# Minibinder substitutions against an Acinetobacter nuclease domain

The target is the Phage-Barnase-EndoU-ColicinE5/D-RelE like nuclease 2 domain-containing protein from Acinetobacter.

Target sequence: MIREEKDQESWKDIHLDDIKNTPLEQFHPFEESMILKAGDTEEEALEIVSKEFELVDGIYSRKILLNAIQSWAIVSIDNLKHVVEKRKDARERFSKLAHLTLLNPFEVWKIKYSDGGFRLAFIGIFSGSKNHILLILKIDANNNVLWNFMQCELKKLNKHRLGELLYKK

Starting binder sequence: SEEELKELKRQVKAIENISEKVQNEYKEKLAAAGGDKEESEKIEKEYMAKMQNLIEMEDEIIEEIKKVKAKQ

Structure prediction before any mutation:
């Protein structure tokens, strides 16, 4: 089982605030319309996520510029399947929040995992929402591949604020 | 039109092919630098500029595809 290594510097070690104390102006504005309707099937759910990342009309992969870390993410239909395969979570509902988090994150952390590899955690927080975003890019050679995203309660995001801080709003 | 969409999709694929070539050239240049820090930083900067330009070009074509589809 591949997981974050525990023996890394955390937000506490570098004297950042508990995320719950973040000033409201650092949150993304939120509207309930940003929450999309769940797909009835895995295929429909994939279409919802793919549409949000503009993988339509025969475009199966693209690169998205990441100004926060002066790089880019590779987003592909094949990898987006990881987002939607667990149907009870219906993560496609949060695709717009995930997209906003990728483009304009609150924080980006480079986290060492138990397999010796690294992943980038993009954290997105939304004003007036109970749903916030953890978005994971898997680092493969020189590529940052969009691997997964999920909604989180605000306080649960702190445990993913570890490793090397690459960007903070 | 259908012909416009076909041409725009061809352009996206062409950009992806060029991007792959740029990435392969970067890997070759970086290996040839042999760990020289100054040369490696120069190679990285040039690579990032090329990739940013290609990504921006692709984004523009994708926006054009959306506009053509909206008229149909």
């Amino acid at each position: 089982m591949i997981r974050e290594e525990k023996d890394q510097e955390s937000w506490k070690d570098i004297h950042l605030d508990d995320i719950k104390n973040t000033p409201l102006e650092q949150f993304h504005p939120f509207e309930e319309s940003m929450i999309l309707k769940a797909g009835d099937t895995e295929e429909e759910a994939l279409e919802i996520v793919s549409k949000e990342f503009e993988l339509v009309d025969g475009i199966y992969s693209r690169k998205i510029l990441l100004n926060a870390i002066q790089s880019w993410a590779i987003v592909s239909i094949d990898n987006l399947k990881h987002v939607v395969e667990k149907r009870k979570d219906a993560r496609e509902r949060f695709s717009k929040l995930a997209h906003l988090t990728l483009l304009n994150p609150f924080e980006v952390w480079k986290i060492k995992y138990s397999d010796g590899g690294f992943r980038l955690a993009f954290i997105g927080i939304f004003s007036g929402s109970k749903n916030h975003i953890l978005l994971i890019l898997k680092i493969d050679a020189n590529n940052n591949v969009l691997w997964n995203f999920m909604q989180c309660e605000l306080k649960k995001l702190n445990k993913h604020r570890l490793g090397e801080l690459l960007y903070k709003k | 039109s259908e012909e416009e969409l076909k041409e725009l999709k061809r352009q996206v694929k062409a950009i992806e092919n060029i991007s792959e070539k740029v990435q392969n050239e970067y890997k070759e240049k970086l290996a040839a630098a042999g760990g020289d820090k100054e040369e490696s930083e120069k190679i990285e900067k040039e690579y990032m500029a090329k990739m940013q330009n290609l990504i921006e070009m692709e984004d523009e074509i994708i926006e054009e595809i959306k506009k053509v589809k909206a008229k149909q």

All structures and outcomes here are computational predictions, assessed at the binding interface rather than measured.

## Trial 1: Glu16Trp/Gln52Lys

The first trial evaluates Glu16Trp/Gln52Lys, and the result is predicted to bind more tightly than the starting design. On the binder's first helix, Glu16 forms a salt bridge with target Lys63, whereas Trp16 lies against the target's strand residues Ser61, Arg62 and Lys63. On the second helix, Lys52 touches target Leu65 just as Gln52 does. Binder Glu58 also gains contact with target Arg62 and a hydrogen bond to the Lys63 backbone.

Broader packing may outweigh the lost salt bridge, but neither substitution can be credited alone. Both are carried into the working design.

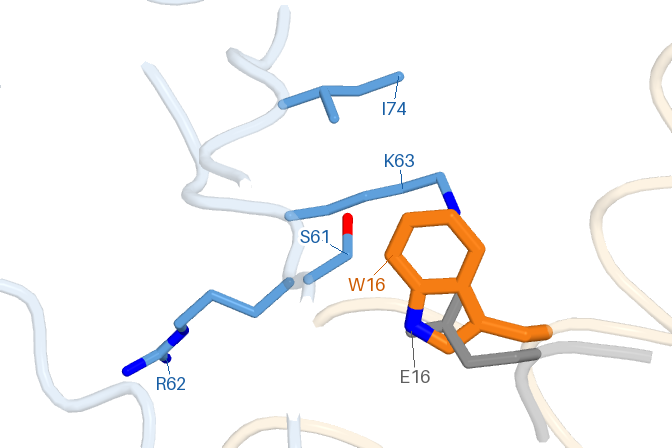
Glu16Trp near target Ser61, Arg62, Lys63 and Ile74, with the old side chain in gray, the new one in orange and target residues in blue. Each close-up shows one of several predicted models, with close polar atoms joined by dashes; a bond that most other predictions lack is treated as absent in the text.

## Trial 2: Gln23Arg

What Gln23Arg produces is essentially unaltered predicted binding. Gln23, on the first helix, hydrogen-bonds to target Asn143, while the longer arginine bonds to the backbone of target Ala141 instead. Trading one polar contact for another appears to be an even exchange, and Gln23 stays.

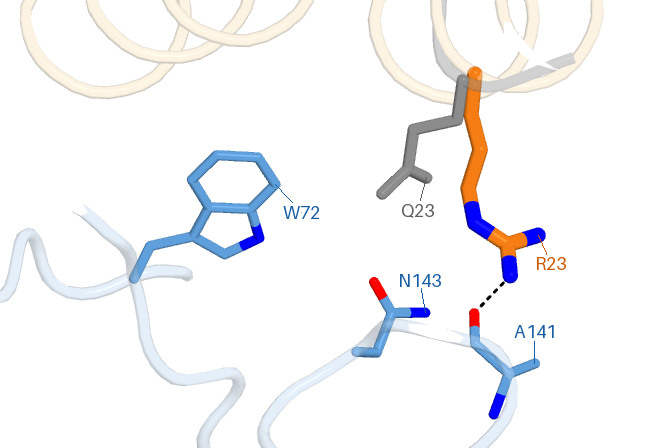
Gln23Arg with target Trp72, Ala141 and Asn143.

## Trial 3: Glu58Arg

Compared with the working design, the binder carrying Glu58Arg shows a large loss of predicted affinity. Glu58, on the second helix, rests against target Arg62 and hydrogen-bonds to the backbone of target Lys63. With arginine, the complex cannot be modelled reliably. A likely cause is the positive charge placed beside two basic target residues, in a side chain that cannot accept a hydrogen bond as glutamate does. Glu58 is retained.

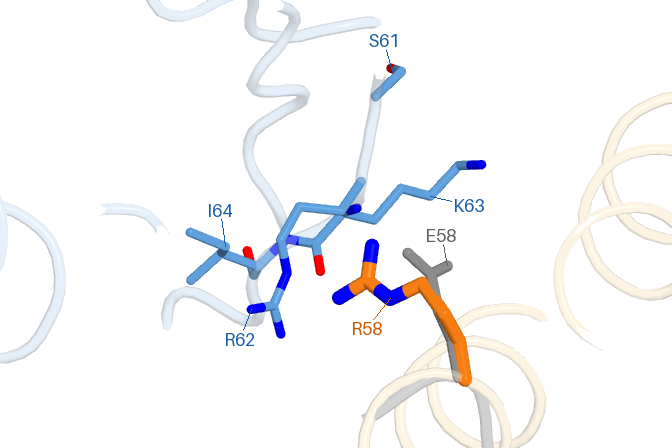
Glu58Arg, laid onto the earlier design's pose, with target Ser61, Arg62, Lys63 and Ile64.

## Trial 4: Ile62Gln

With Ile62Gln, the binder's modelled hold on the target loosens sharply. Binder Ile62, on the second helix, packs against target Arg62, and the glutamine variant has no dependable binding arrangement. Arginine has a hydrocarbon stem as well as a charged tip, and a polar amide may be a poor partner for that stem. The substitution is discarded.

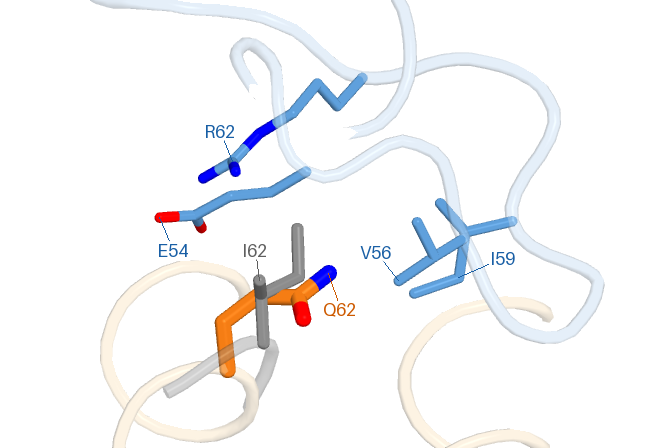
Ile62Gln with target Glu54, Val56, Ile59 and Arg62.

## Trial 5: Met48Phe

The Met48Phe variant is predicted to bind better and becomes the working design. Met48, on the second helix, touches only target Trp72. Phenylalanine keeps that contact and extends it to target Leu65, Gln70 and Ser71. A broad, rigid ring plausibly covers this patch of strand surface more fully than a narrow, flexible methionine.

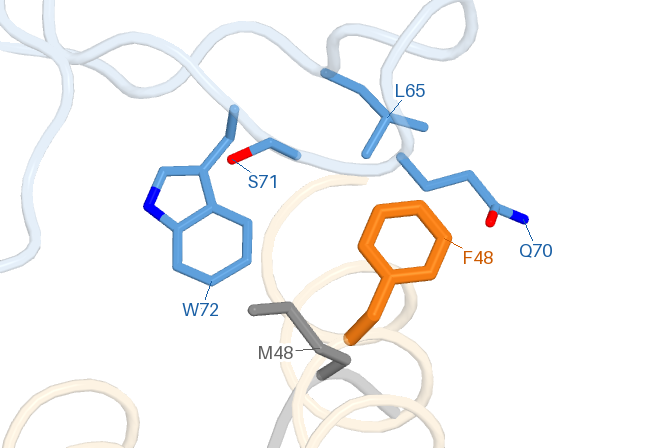
Met48Phe with target Leu65, Gln70, Ser71 and Trp72.

## Trial 6: Ile62Ala

This trial evaluates Ile62Ala, and the resulting binder is expected to bind much more loosely than the working design. Alanine loses isoleucine's packing against target Arg62 and makes no lasting contact of its own. Binder Val12 also loses target Ile59, and binder Glu58 loses both its Arg62 contact and its hydrogen bond to the target's Lys63 backbone. The bulk of Ile62 therefore seems to help seat neighbouring parts of the interface, and it stays.

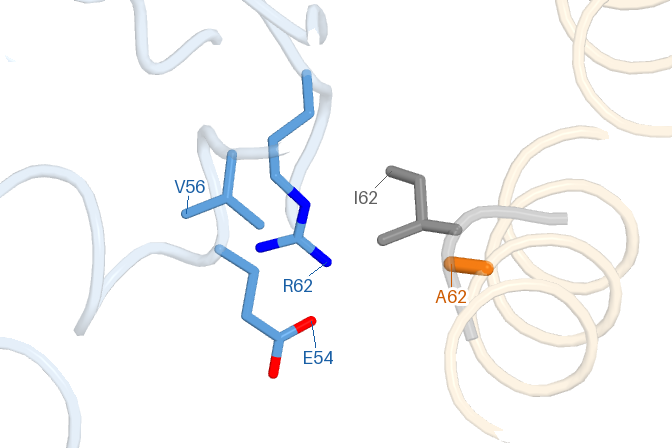
Ile62Ala with target Glu54, Val56 and Arg62.

## Trial 7: Ile62Val

Ile62Val produces weaker predicted binding, though the loss is smaller than with alanine or glutamine. Valine still meets target Arg62, and binder Lys9 gains a contact with target Asp57, so the contacts alone do not explain the decline. Valine shares isoleucine's branched, nonpolar character but is one carbon shorter, and may fill the space less completely. Ile62 is kept.

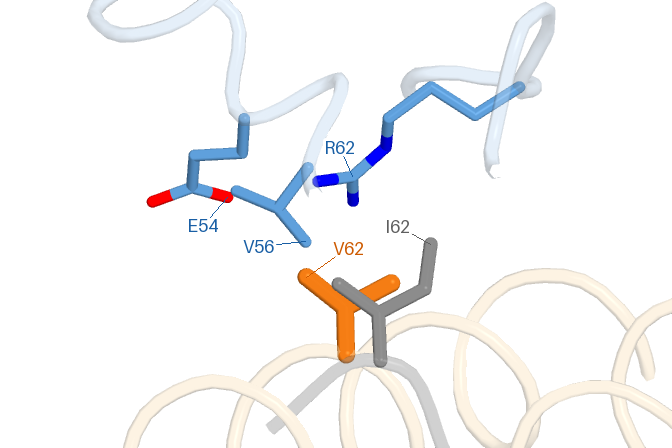
Ile62Val with target Glu54, Val56 and Arg62.

## Trial 8: Gln23Glu

Relative to the working design, the binder carrying Gln23Glu shows no real change in computed affinity. The hydrogen bond from Gln23 to target Asn143 disappears, and glutamate finds no steady partner. Together with the arginine result, this suggests that the bond contributes little, as is common where water can satisfy the same groups. The substitution is not adopted.

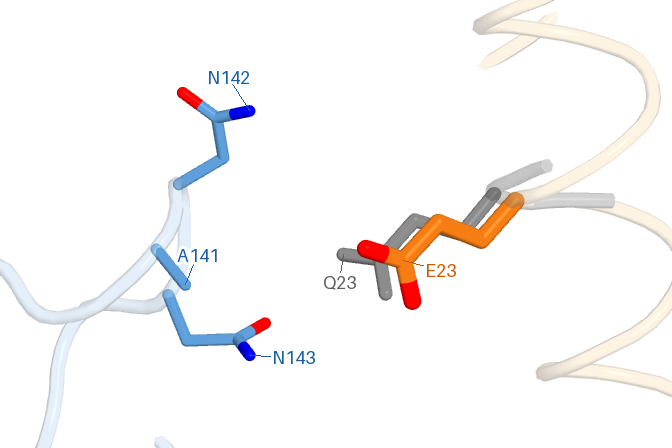
Gln23Glu with target Ala141, Asn142 and Asn143.

## Trial 9: Phe48Tyr/Ile65Leu

With Phe48Tyr/Ile65Leu, the predicted hold on the target is about the same. Tyr48 keeps phenylalanine's contacts with target Gln70, Ser71 and Trp72 but loses target Leu65. Further along the second helix, the binder's new Leu65 sits against the target's loop residues Val56 and Ile59, as Ile65 does. Both substitutions largely preserve size and chemistry, which may explain the tolerance, although opposing effects could be cancelling. Neither is carried forward.

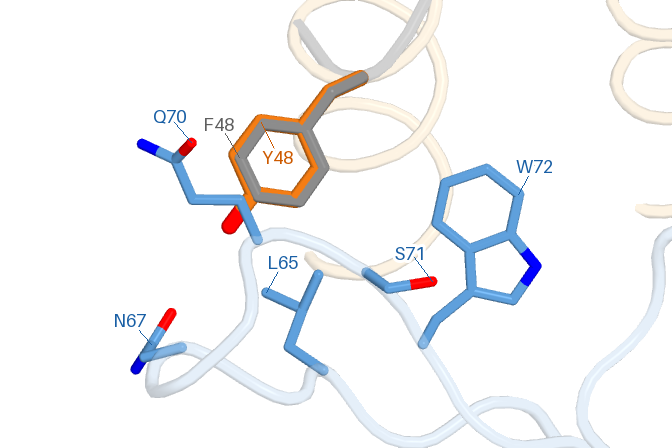
Phe48Tyr with target Leu65, Asn67, Gln70, Ser71 and Trp72.

## Trial 10: Met51Ser/Ile62Met

The Met51Ser/Ile62Met variant is predicted to bind far worse and is dropped. Met51, on the second helix, spans target Lys63 and Trp72, while the short serine reaches only Trp72. Binder Met62 touches target Ile59 in place of Arg62. Binder Val12 loses its own contact with Ile59, and binder Glu58 loses its hydrogen bond to the target's Lys63 backbone.

These secondary losses resemble those with Ile62Ala, hinting that an unbranched methionine cannot stand in for isoleucine. The reduced packing at binder position 51 could also be responsible, and the trial does not separate the two.

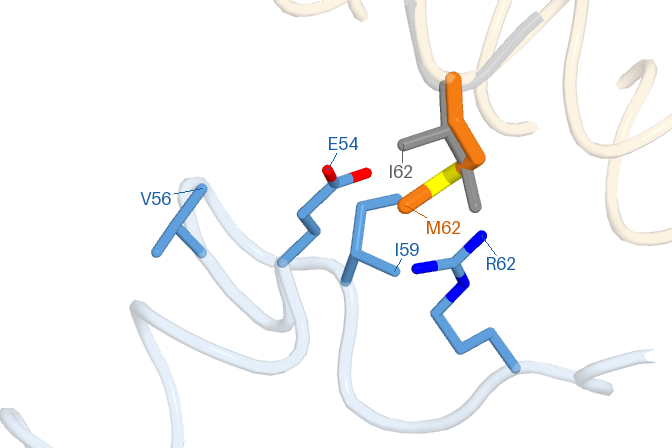
Ile62Met with target Glu54, Val56, Ile59 and Arg62.

## Trial 11: Tyr26Asn

Here Tyr26Asn is evaluated, and the variant is expected to bind about as tightly as the working design. Neither side chain at this first-helix position makes a sustained contact with the target, which probably explains why the ring is dispensable. Binder Trp16 picks up a contact with target Ile74 without evident benefit. Tyr26 remains.

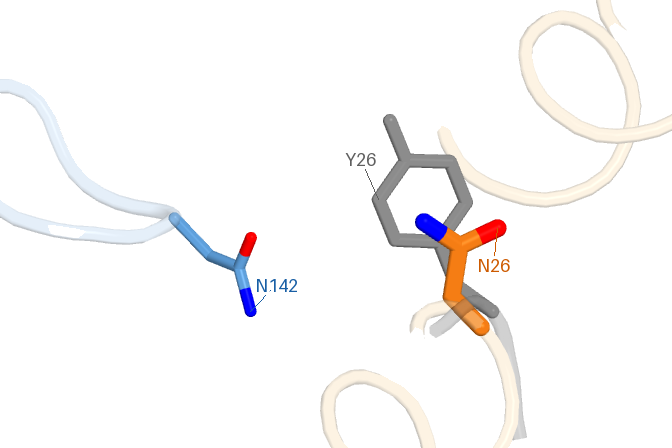
Tyr26Asn with target Asn142.

## Trial 12: Gln23Phe/Ile55Gly

What Gln23Phe/Ile55Gly produces is much weaker predicted binding. In the working design, Gln23 hydrogen-bonds to target Asn143, and Ile55, on the second helix, nestles against target Lys63, Leu65 and Trp72. The variant cannot be placed on the target with confidence.

Glycine is the likelier cause, since it removes a well-packed side chain and tends to destabilize helices, while binder position 23 has tolerated other changes. Phenylalanine is not tested alone there, however, and may contribute. Both substitutions are discarded.

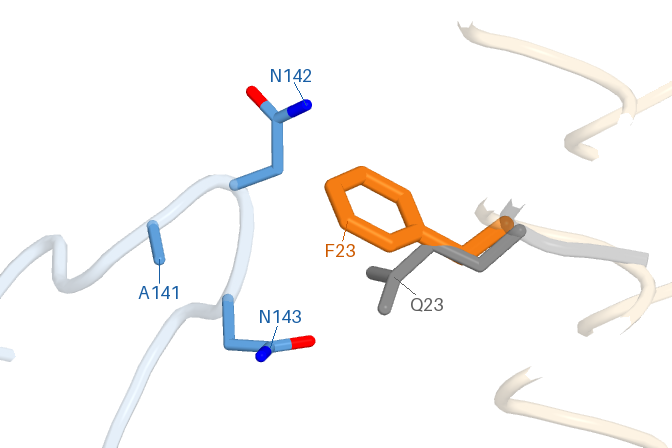
Gln23Phe, laid onto the earlier design's pose, with target Ala141, Asn142 and Asn143.

## Trial 13: Lys27Tyr

Against the working design, the binder carrying Lys27Tyr shows little change in predicted affinity. Lys27, on the first helix, only grazes the target's loop residue Asn142, whereas tyrosine hydrogen-bonds to it. As at binder position 23, a polar contact with this part of the target seems to be worth little. Lys27 stays.

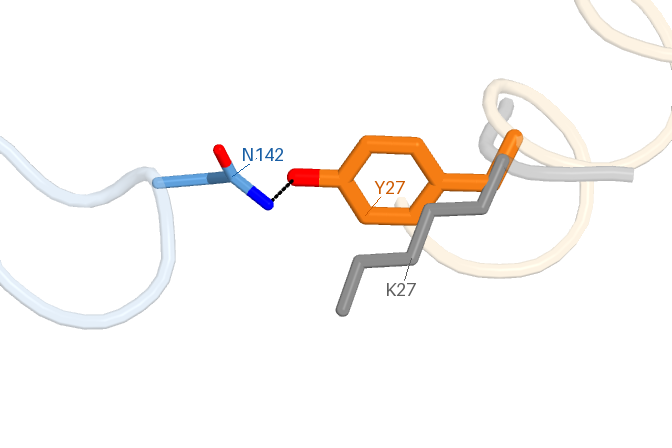
Lys27Tyr with target Asn142.

## Trial 14: Trp16His

With Trp16His, the binder's computed hold on the target is roughly unchanged. Tryptophan covers target Ser61, Arg62 and Lys63, while the smaller histidine just brushes Ser61. Binder Glu58 also loses its contact with target Arg62 and its hydrogen bond to the Lys63 backbone.

The contacts do not explain why so little is lost. The result cautions against attributing the first trial's gain to tryptophan packing, and suggests that Glu58's charge may matter more than those particular contacts. Trp16 remains in the working design.

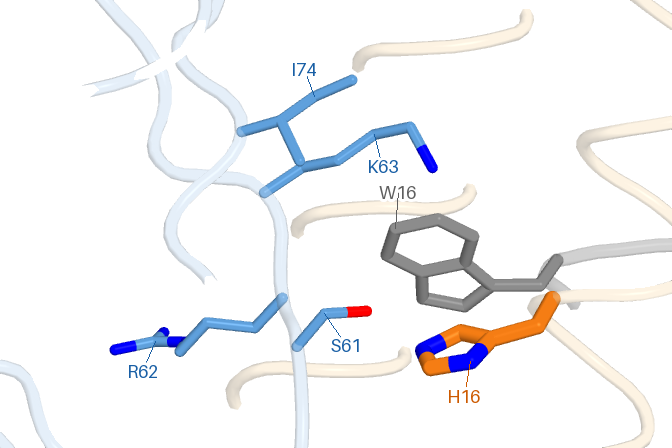
Trp16His with target Ser61, Arg62, Lys63 and Ile74.

## Trial 15: Glu56Leu

The Glu56Leu variant brings no clear gain or loss in predicted binding. Glutamate and leucine at this second-helix position both make only glancing contact with target Leu65. A nonpolar side chain could suit that partner, but apparently sits too far away to benefit. Glu56 is kept.

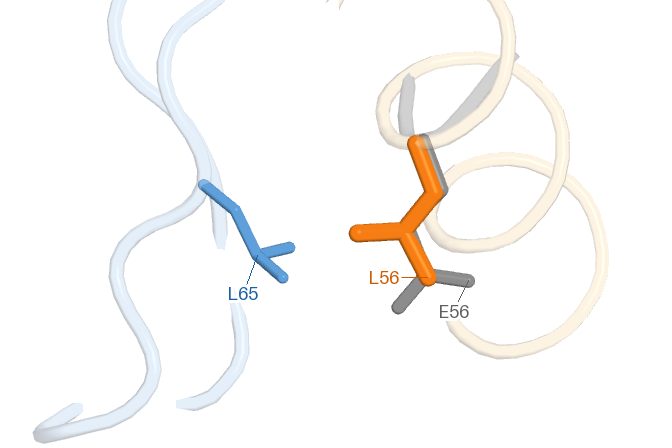
Glu56Leu with target Leu65.

## Trial 16: Ile55Tyr

This trial evaluates Ile55Tyr, and the resulting binder is predicted to bind far more loosely than the working design. Isoleucine fits against target Lys63, Leu65 and Trp72, but tyrosine yields no trustworthy model of the complex. Its long ring and hydroxyl probably cannot be accommodated there. With the glycine-containing variant, this points to a site that needs a nonpolar side chain of moderate size. Ile55 stays.

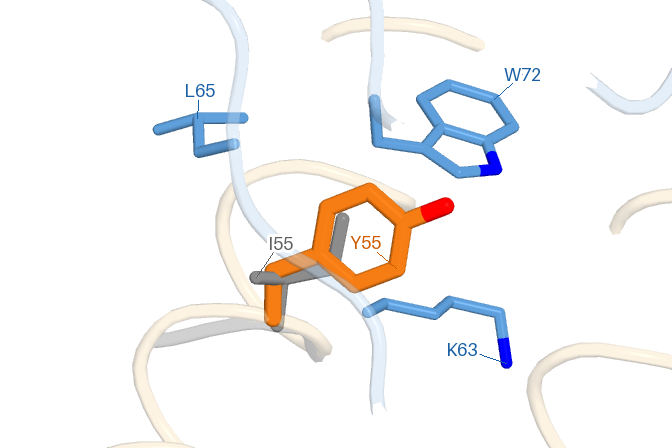
Ile55Tyr, laid onto the earlier design's pose, with target Lys63, Leu65 and Trp72.

## Trial 17: Val12Phe

Val12Phe produces tighter predicted binding and joins the working design. Val12, on the first helix, touches target Ile59, and phenylalanine keeps that contact while reaching target Arg62. Binder Glu58 shifts its packing from Arg62 to target Lys63 and forms a salt bridge with that lysine. The gain plausibly comes from an aromatic ring, which suits both isoleucine and arginine as partners, together with the new charge pairing.

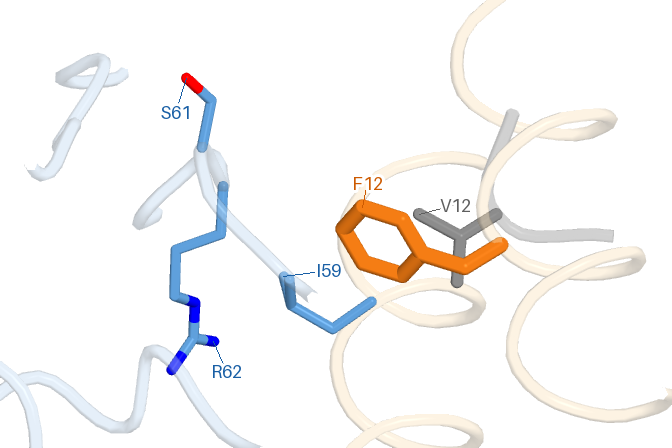
Val12Phe with target Ile59, Ser61 and Arg62.

## The final design

The best design carries Val12Phe/Glu16Trp/Met48Phe/Gln52Lys. It is predicted to bind far better than the starting design, and its interface is modelled with confidence.

Final binder sequence: SEEELKELKRQFKAIWNISEKVQNEYKEKLAAAGGDKEESEKIEKEYFAKMKNLIEMEDEIIEEIKKVKAKQ

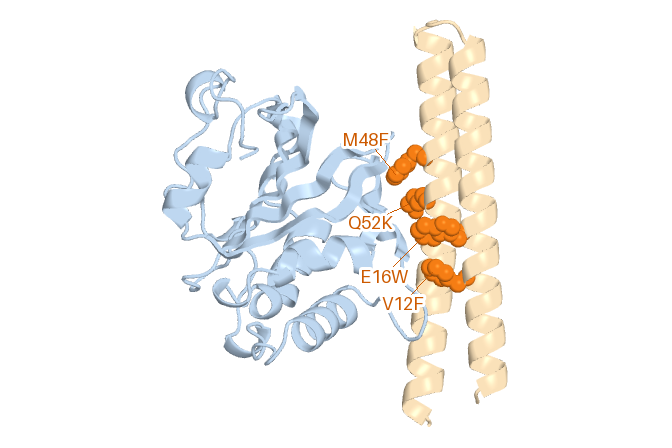
The whole final complex, with the target in pale blue, the binder in pale orange and the side chains that differ from the start as orange spheres.

## What the target wants from a binder

The predictions favor close nonpolar packing along the target's strands, chiefly against Arg62, Lys63, Leu65 and Trp72. Binder positions 55 and 62 appear to carry much of this interface, and isoleucine is the best residue tried at both. Binder Tyr47 and Met51 add packing on target Trp72, and binder Ile65 covers target Val56 and Ile59, though their separate contributions are untested.

Aromatic side chains are favored where there is more surface to cover: binder position 48 over target Leu65, Gln70, Ser71 and Trp72, and binder position 12 over target Ile59 and Arg62. Binder position 16 accepts either tryptophan or histidine.

Charges are mostly complementary in the final model. Binder Glu58 and Asp59 pair with target Lys63 and Arg62, and binder Lys66 and Lys69 with target Glu54 and Asp57, respectively. Of these, only Glu58 is tested. Binder Glu63 remains close to the like-charged target Glu54, with unknown effect.

The predictions argue against a positive charge at binder position 58, a smaller or polar side chain at 62, and a bulky ring or, less certainly, glycine at 55. The single substitutions at binder positions 23, 26, 27 and 56 make little difference, so the models favor filling the nonpolar contact surface over adding hydrogen bonds near target Asn142 and Asn143.